Biochemist: The target is the bacterial lichenan-specific phosphotransferase enzyme IIB component: MMKKIILCCMAGMSTSMLVKKMQQAADEANIDCDINAVSADQIKSNLNGTDVVLLGPQIKYKLPEIKKICDEMNVPCDVINMLDYGAMNGKKVLDFAITISK

The starting minibinder is: NNFRNMSPRERLRRRMQRIIDLLIFIIQRLKEERDDDDDDGGERGRLIRRLVRIMMALLKIQDRLF

This is the structural model for those sequences.
């Protein structure tokens, strides 16, 4: 059973790195995950079949807008912890995603 | 690049993001290099911790400003 996780972050090398580290953590834990980063503008078109949306802390100010869109589709949405993001802690970010996706 | 269409506030936010992105990249590269060199761990470890403090401070400032 595959979890579809969407990261909504500003474009940059850190976003790509976090996706990779989260996928590595999923592989090590034998969790089937489809992890992709999209821009805020692409959220609505990417929510079908999505289990959770995580925002990077740098776009926390967009949470009200994005969460409203996610709530309309009954998709959990929250902001990645700043410490975990800064450390590129893929395991903790993945654990967070799975926890709220229930 | 469309900086001319952005407010000064949005331009600042974008500049801060690029600096933070670079810091995260540099920190991760330094951590990977440390895995191979125990003798540099003390000074390199201190550099990493200082860079992390700077990066986290910038993240907190950005969160506060935006």
């Amino acid at each position: 059973m595959m979890k579809k996780i969407i990261l909504c972050c500003m474009a940059g090398m850190s976003t790509s790195m976090l996706v990779k580290k989260m996928q590595q953590a999923a592989d090590e834990a034998n969790i089937d995950c489809d992890i992709n980063a999209v821009s805020a503008d692409q959220i609505k078109s990417n929510l079908n079949g999505t289990d959770v949306v995580l925002l990077g802390p740098q776009i926390k100010y967009k949470l009200p807008e994005i969460k409203k869109i996610c709530d309309e589709m009954n998709v959990p949405c929250d902001v990645i912890n700043m410490l975990d993001y800064g450390a590129m802690n893929g395991k903790k970010v993945l654990d967070f995603a799975i926890t709220i996706s229930k | 690049n469309n900086f001319r269409n952005m407010s000064p506030r949005e331009r600042l936010r974008r500049r801060m993001q690029r600096i933070i992105d670079l810091l995260i990249f540099i920190i991760q590269r330094l951590k990977e290099e440390r895995d191979d060199d125990d003798d540099d761990g003390g000074e390199r470890g201190r550099l990493i911790r200082r860079l992390v403090r700077i990066m986290m401070a910038l993240l907190k400032i950005q969160d506060r400003l935006f």

Structural biologist: Every structure and effect on binding here comes from computation, not experiment.

Biochemist: Is the Met56Arg, Leu59Met candidate predicted to lose affinity?

Structural biologist: No, predicted affinity is about the same, so the starting design remains the incumbent. On the binder's second helix, Arg56 keeps the target's Leu83 but loses Met82, while Met59 keeps Met82 and loses Gln58. New packing from the first helix may compensate.

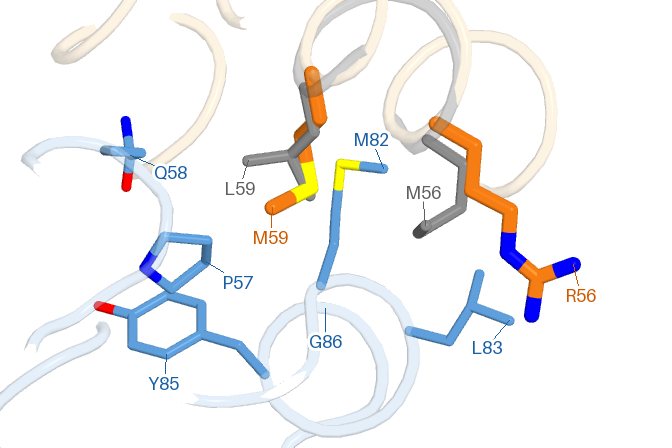
Leu59Met and Met56Arg near the target's Gln58, Met82 and Leu83, with old side chains gray, new ones orange and target residues blue. The close-ups each come from a single predicted structure, whose polar contacts are dashed; the text goes by what most predictions agree on, which may be fewer bonds.

Biochemist: How would Gln17Ser with Met56Pro change engagement?

Structural biologist: Predicted engagement weakens sharply, with no reliable bound arrangement. Serine may be too short to reach the target's Met10 and Gln58 as Gln17 does, and proline probably disrupts the second helix.

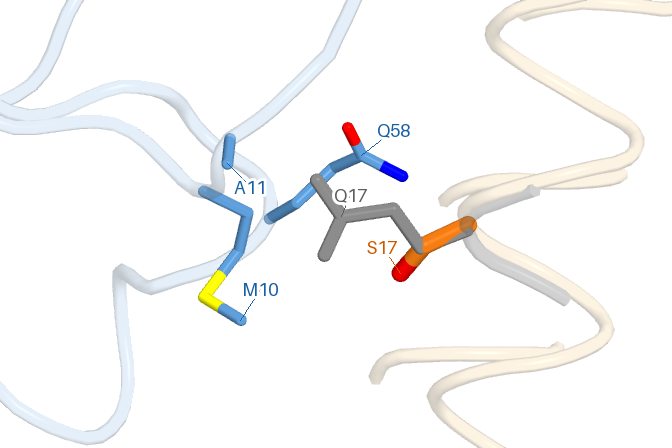
Gln17Ser, overlaid on the earlier pose, near the target's Met10 and Gln58.

Biochemist: True or false: Ile20Asp, Asp21Asn and Met55Phe make a weaker predicted binder.

Structural biologist: True, far weaker, without a credible pose. The binder's Asp21 hydrogen-bonds to the target's Ser14 and the backbone of Met13 and Ser14, where neutral asparagine may serve less well. But the new charge at 20, or a ring at 55 against the target's Gly86, could also be responsible.

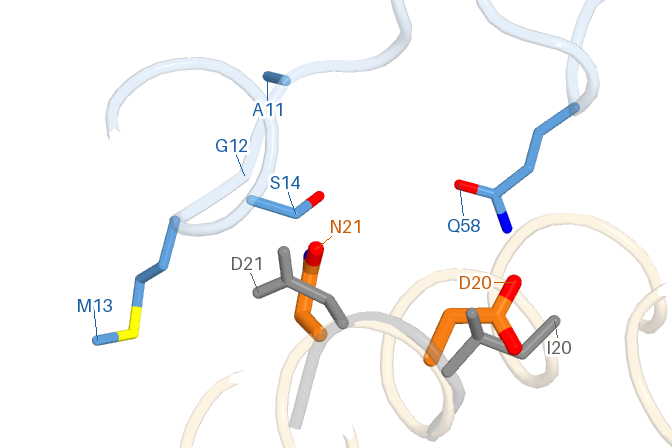
Asp21Asn and Ile20Asp, overlaid on the earlier pose, near the target's Met13, Ser14 and Gln58.

Biochemist: Does the Met56Phe, Gln62His candidate lose affinity?

Structural biologist: No, it gains predicted affinity and becomes the incumbent. Phe56 lies against the target's Leu83 and Gly86 instead of Met82 and Leu83, and a flat ring plausibly suits the surface glycine leaves open. His62 still touches the target's Gln58 without the old hydrogen bond, while the binder's Gln17 now bonds to that residue. Neither mutation can take sole credit.

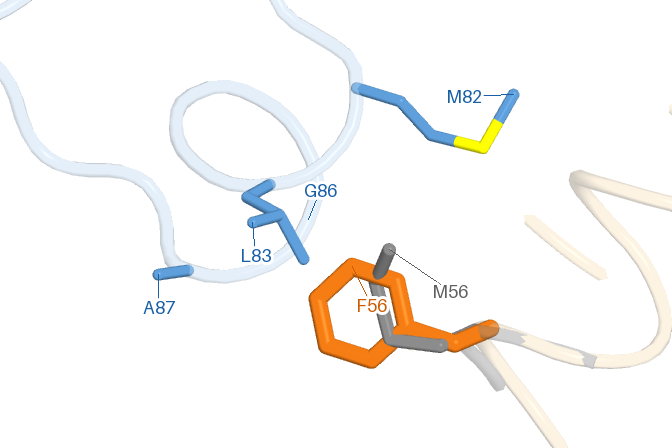
Met56Phe beside the target's Met82, Leu83 and Gly86.

Biochemist: How would Asp40Glu with Leu59Met affect engagement?

Structural biologist: Modelled engagement is essentially unchanged, and the incumbent stays. Binder loop position 40 makes no lasting contact either way. Met59 keeps the target's Met82 and exchanges Gln58 for Gly86, apparently an even trade.

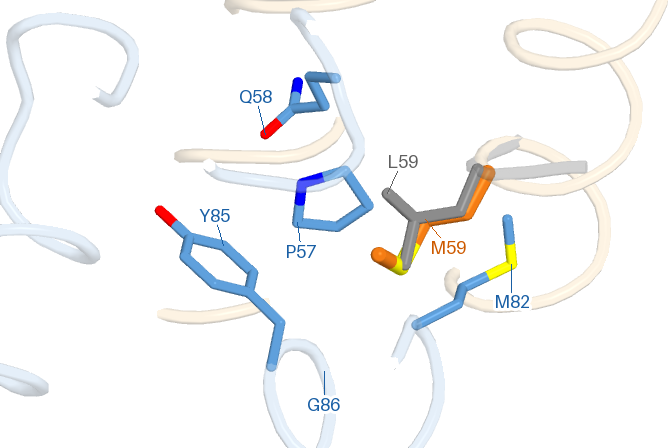
Leu59Met near the target's Gln58, Met82 and Gly86.

Biochemist: True or false: Gln17Met with Leu59Ile weakens binding.

Structural biologist: True, predicted binding is much weaker. The pose shifts, and the binder's Met17 lies against the target's Pro57, Gln58 and Met82 without glutamine's hydrogen bonds to Gln58. Ile59 retains only the target's Met82. Lost polar anchoring or isoleucine's branched shape could explain it.

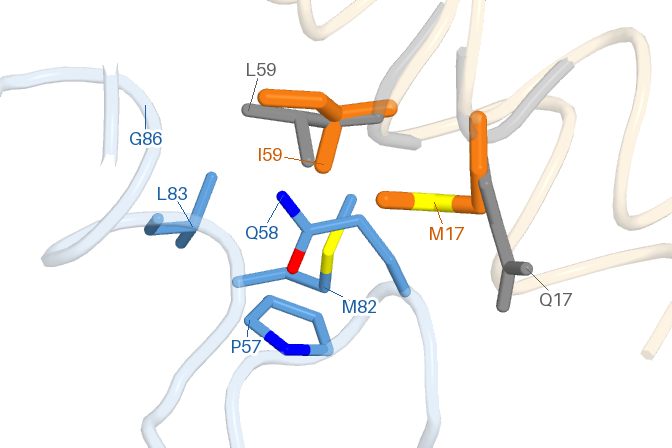
Gln17Met and Leu59Ile near the target's Pro57, Gln58 and Met82, with the old binder overlaid on the new pose.

Biochemist: Does Leu22His with Leu59Tyr cost affinity?

Structural biologist: Yes, the predicted loss is large, and no dependable pose emerges. The binder's Leu22 only grazes the target's Met13, so I suspect tyrosine, perhaps too bulky for leucine's place against the target's Gln58 and Met82.

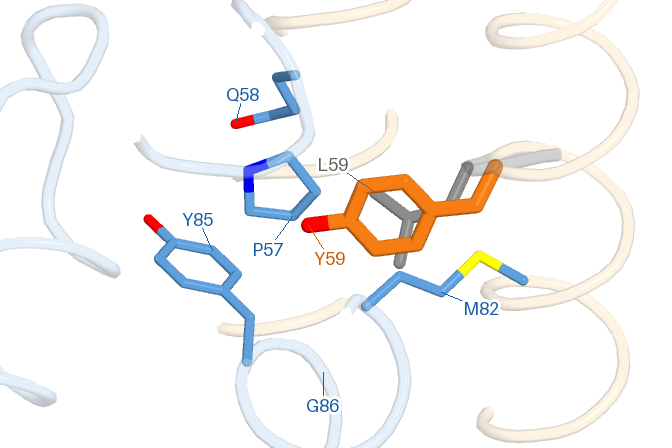
Leu59Tyr near the target's Gln58, Met82 and Gly86.

Biochemist: What would Leu59Asn with Phe66Ala do to engagement?

Structural biologist: It falls steeply in the prediction, leaving the placement uncertain. Polar asparagine probably cannot replace leucine's packing on the target's Met82, though alanine also removes a ring that brushes the target's Tyr61.

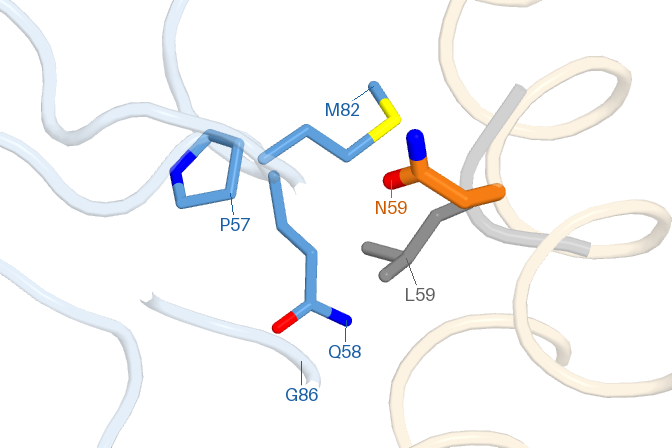
Leu59Asn, overlaid on the earlier pose, near the target's Gln58 and Met82.

Biochemist: True or false: Leu22Trp with Gln28Phe makes a weaker binder.

Structural biologist: True, it is predicted to be weaker. Trp22 packs against the target's Met13, and Phe28 adds Lys21 to its target neighbours Met17 and Met88. However, Gln28's hydrogen bond to the target's Ala87 backbone disappears, which may outweigh the extra packing.

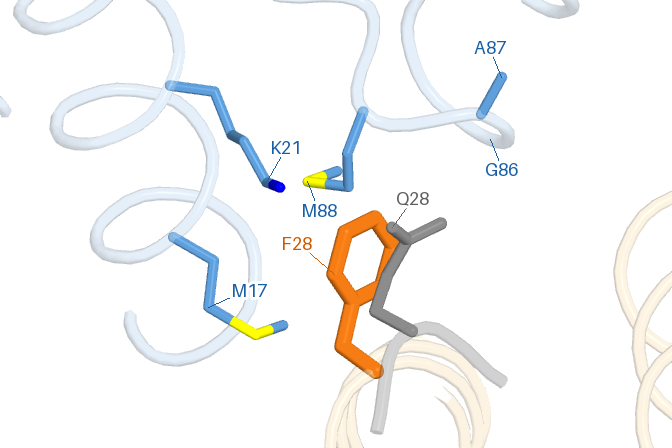
Gln28Phe among the target's Met17, Lys21, Ala87 and Met88.

Biochemist: Does the Arg13Ala, Gln17Met, Gln28Trp candidate lose affinity?

Structural biologist: Yes, predicted affinity drops greatly. Ala13 still touches the target's Tyr61, but binder positions 17 and 28 keep their packing while losing hydrogen bonds to the target's Gln58 and Ala87. Despite new contacts elsewhere, these sites seem to need polar groups.

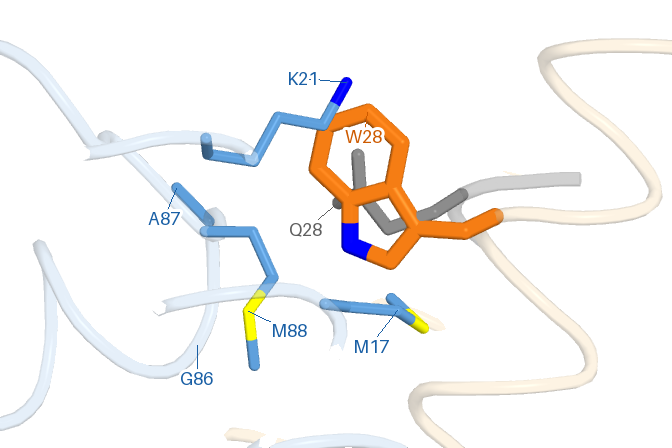
Gln28Trp near the target's Met17, Lys21 and Met88.

Biochemist: How would Arg18Gln, Asp21Glu and Phe66Met change engagement?

Structural biologist: Computed engagement is far weaker, with no convincing pose. The binder's Arg18 and Phe66 make only glancing contact, which casts suspicion on position 21. Glutamate keeps the charge but may overshoot the target's Met13 and Ser14 backbone.

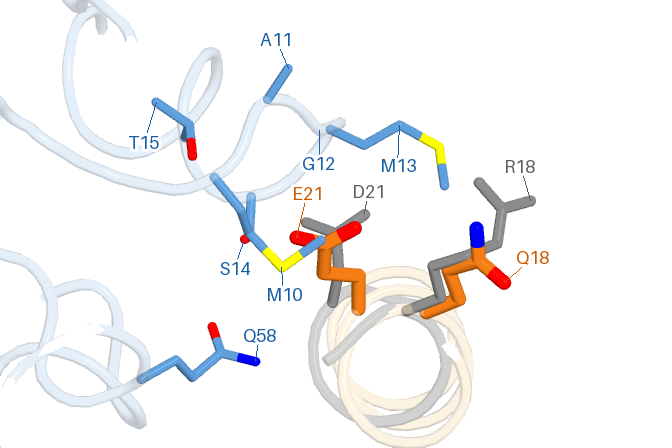
Asp21Glu and Arg18Gln, overlaid on the earlier pose, near the target's Met10, Met13 and Ser14.

Biochemist: True or false: Gln17Met with Phe25His weakens binding.

Structural biologist: True, and by a wide predicted margin. At binder position 17, methionine keeps the packing and the main-chain hydrogen bond to the target's Gln58, but loses the side-chain one. His25 touches the target's Met13 but no longer its Met17, perhaps being too small and polar to span them.

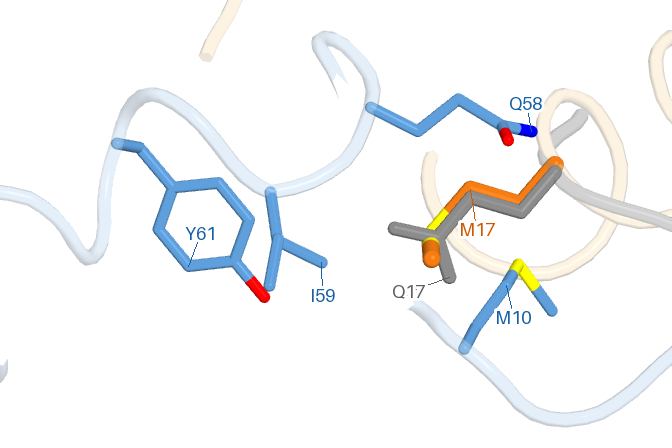
Gln17Met near the target's Met10, Gln58 and Tyr61.

Biochemist: Does Gln17Asp with Leu59Met reduce affinity?

Structural biologist: No, predicted affinity rises, making this the incumbent. Asp17 still packs on the target's Met10 and hydrogen-bonds to Gln58's side chain instead of its backbone. Met59 again trades the target's Gln58 for Gly86. Earlier candidates with Leu59Met changed little, so aspartate is the likelier contributor, though it is never tried alone.

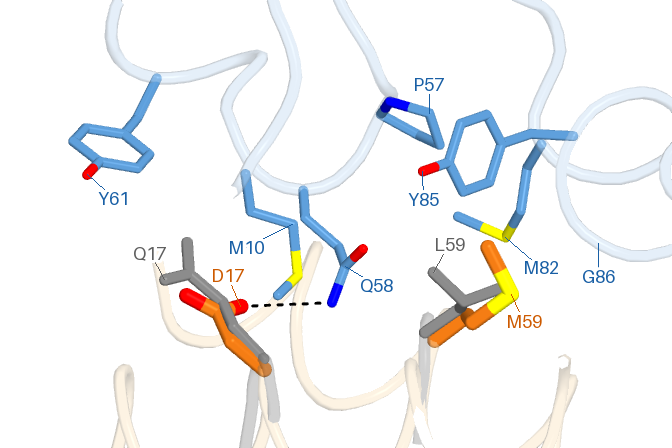
Gln17Asp and Leu59Met near the target's Met10, Gln58, Met82 and Gly86.

Biochemist: How would Arg14His, Leu22Ala and Lys60Ile alter engagement?

Structural biologist: Predicted engagement strengthens, and all three are carried forward. Their own contacts don't explain it: binder positions 14 and 22 have no persistent partner, and 60 just skims the target's Met82, before and after. Elsewhere, the binder's Arg18 gains a hydrogen bond to the target's Ala11 backbone and Ile20 meets Met10, while Asp17 loses its bond to Gln58.

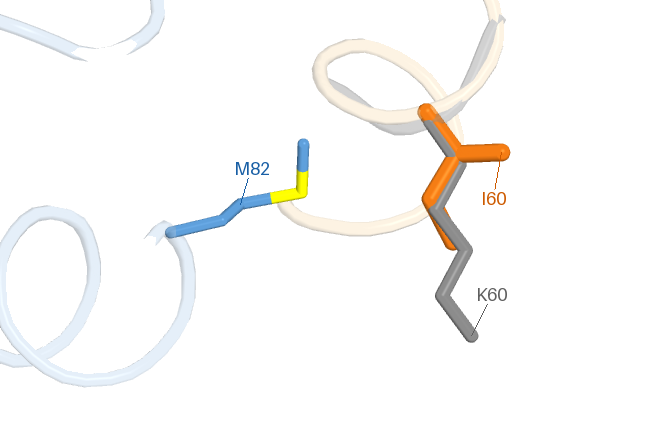
Lys60Ile near the target's Met82.

Biochemist: True or false: Ser7Thr with Glu33Ala makes a weaker binder.

Structural biologist: True, the prediction is weaker. Neither position, in a binder loop and the first helix respectively, steadily touches the target. The binder's Ile20 loses the target's Met10 while Asp17 regains hydrogen bonding to Gln58, so the cause is unclear.

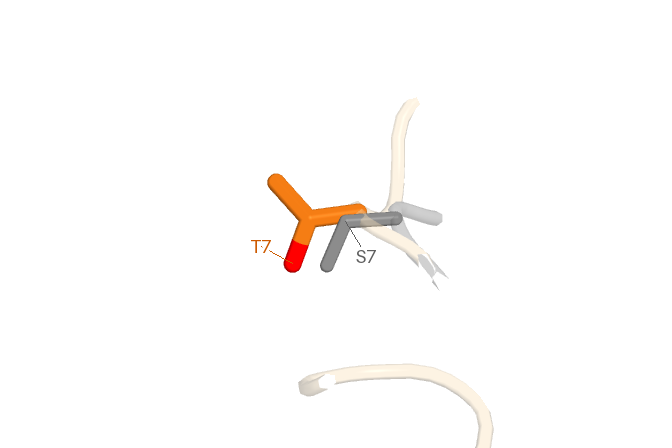
Ser7Thr, with no target residue close enough to draw.

Biochemist: Does the Arg11Gln, Asp40Glu candidate lose affinity?

Structural biologist: No, predicted affinity is preserved, and the incumbent stands. Neither binder position holds a target contact before or after, which probably explains the tolerance.

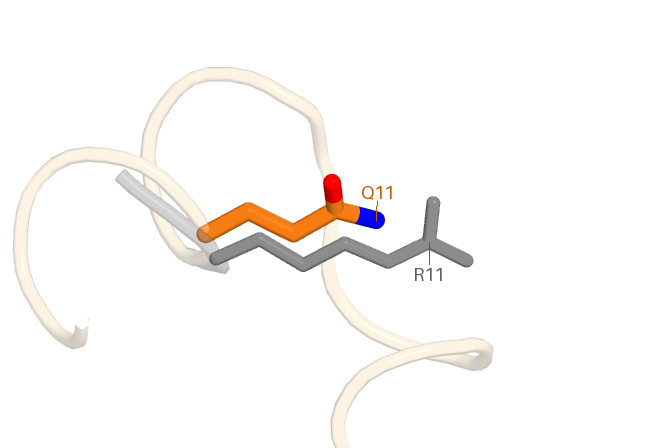
Arg11Gln, with no target residue near enough to show.

Biochemist: How would Ile24Tyr with Met59His change engagement?

Structural biologist: Modelled engagement weakens drastically, and no pose is trustworthy. The binder's Ile24 nestles among the target's Ser14, Tyr85 and Met88, where tyrosine may not fit. Histidine also puts a polar ring where methionine covers the target's Met82 and Gly86.

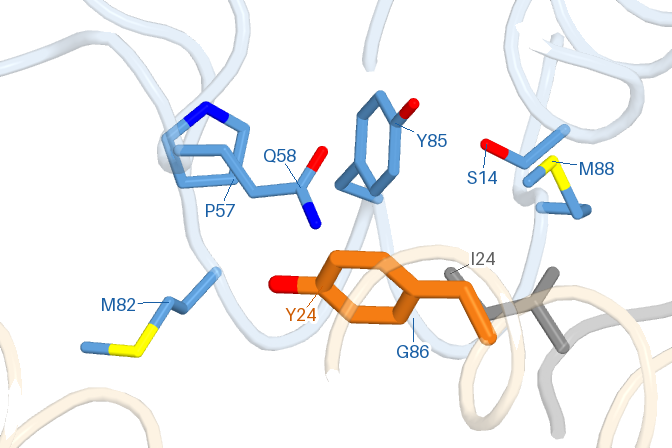
Ile24Tyr among the target's Ser14, Tyr85 and Met88.

Biochemist: Which design is best overall?

Structural biologist: The one carrying Arg14His, Gln17Asp, Leu22Ala, Met56Phe, Leu59Met, Lys60Ile and Gln62His. Its predicted binding is far better than the start's, with a confidently modelled interface.

Its sequence is: NNFRNMSPRERLRHRMDRIIDALIFIIQRLKEERDDDDDDGGERGRLIRRLVRIMFALMIIHDRLF

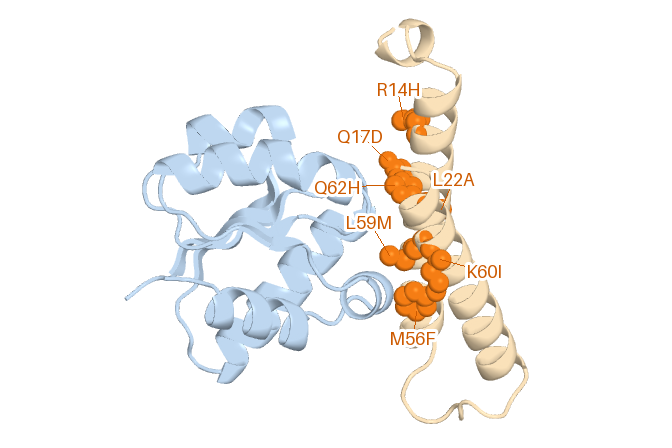
The final complex, target pale blue and binder pale orange, with side chains that differ from the start as orange spheres.

Biochemist: What does this target want from a binder?

Structural biologist: The predictions favor precise polar contacts beside hydrophobic packing, though every candidate combines mutations, so individual preferences are inferences. On the first helix, they favor Asp21 against the target's Met13 and Ser14, aspartate or glutamine at 17 near Met10, and Gln28 bonding to the Ala87 backbone. The binder's nonpolar Ile24 and Phe25 cover the target's Met88, Met13 and Met17, while Arg13 and Arg18 hydrogen-bond to its Tyr61 and Ala11.

On the second helix, they favor Met55, an aromatic Phe56, and leucine or methionine at 59 over the target's Met82, Leu83 and Gly86. The binder's His62 rests on the target's Gln58, and Asp63 forms a salt bridge with the target's Lys60.

They argue against changing the binder's Asp21, and against methionine or serine at 17, tyrosine at 24, histidine at 25, aromatics at 28, proline at 56, and polar, aromatic or beta-branched residues at 59.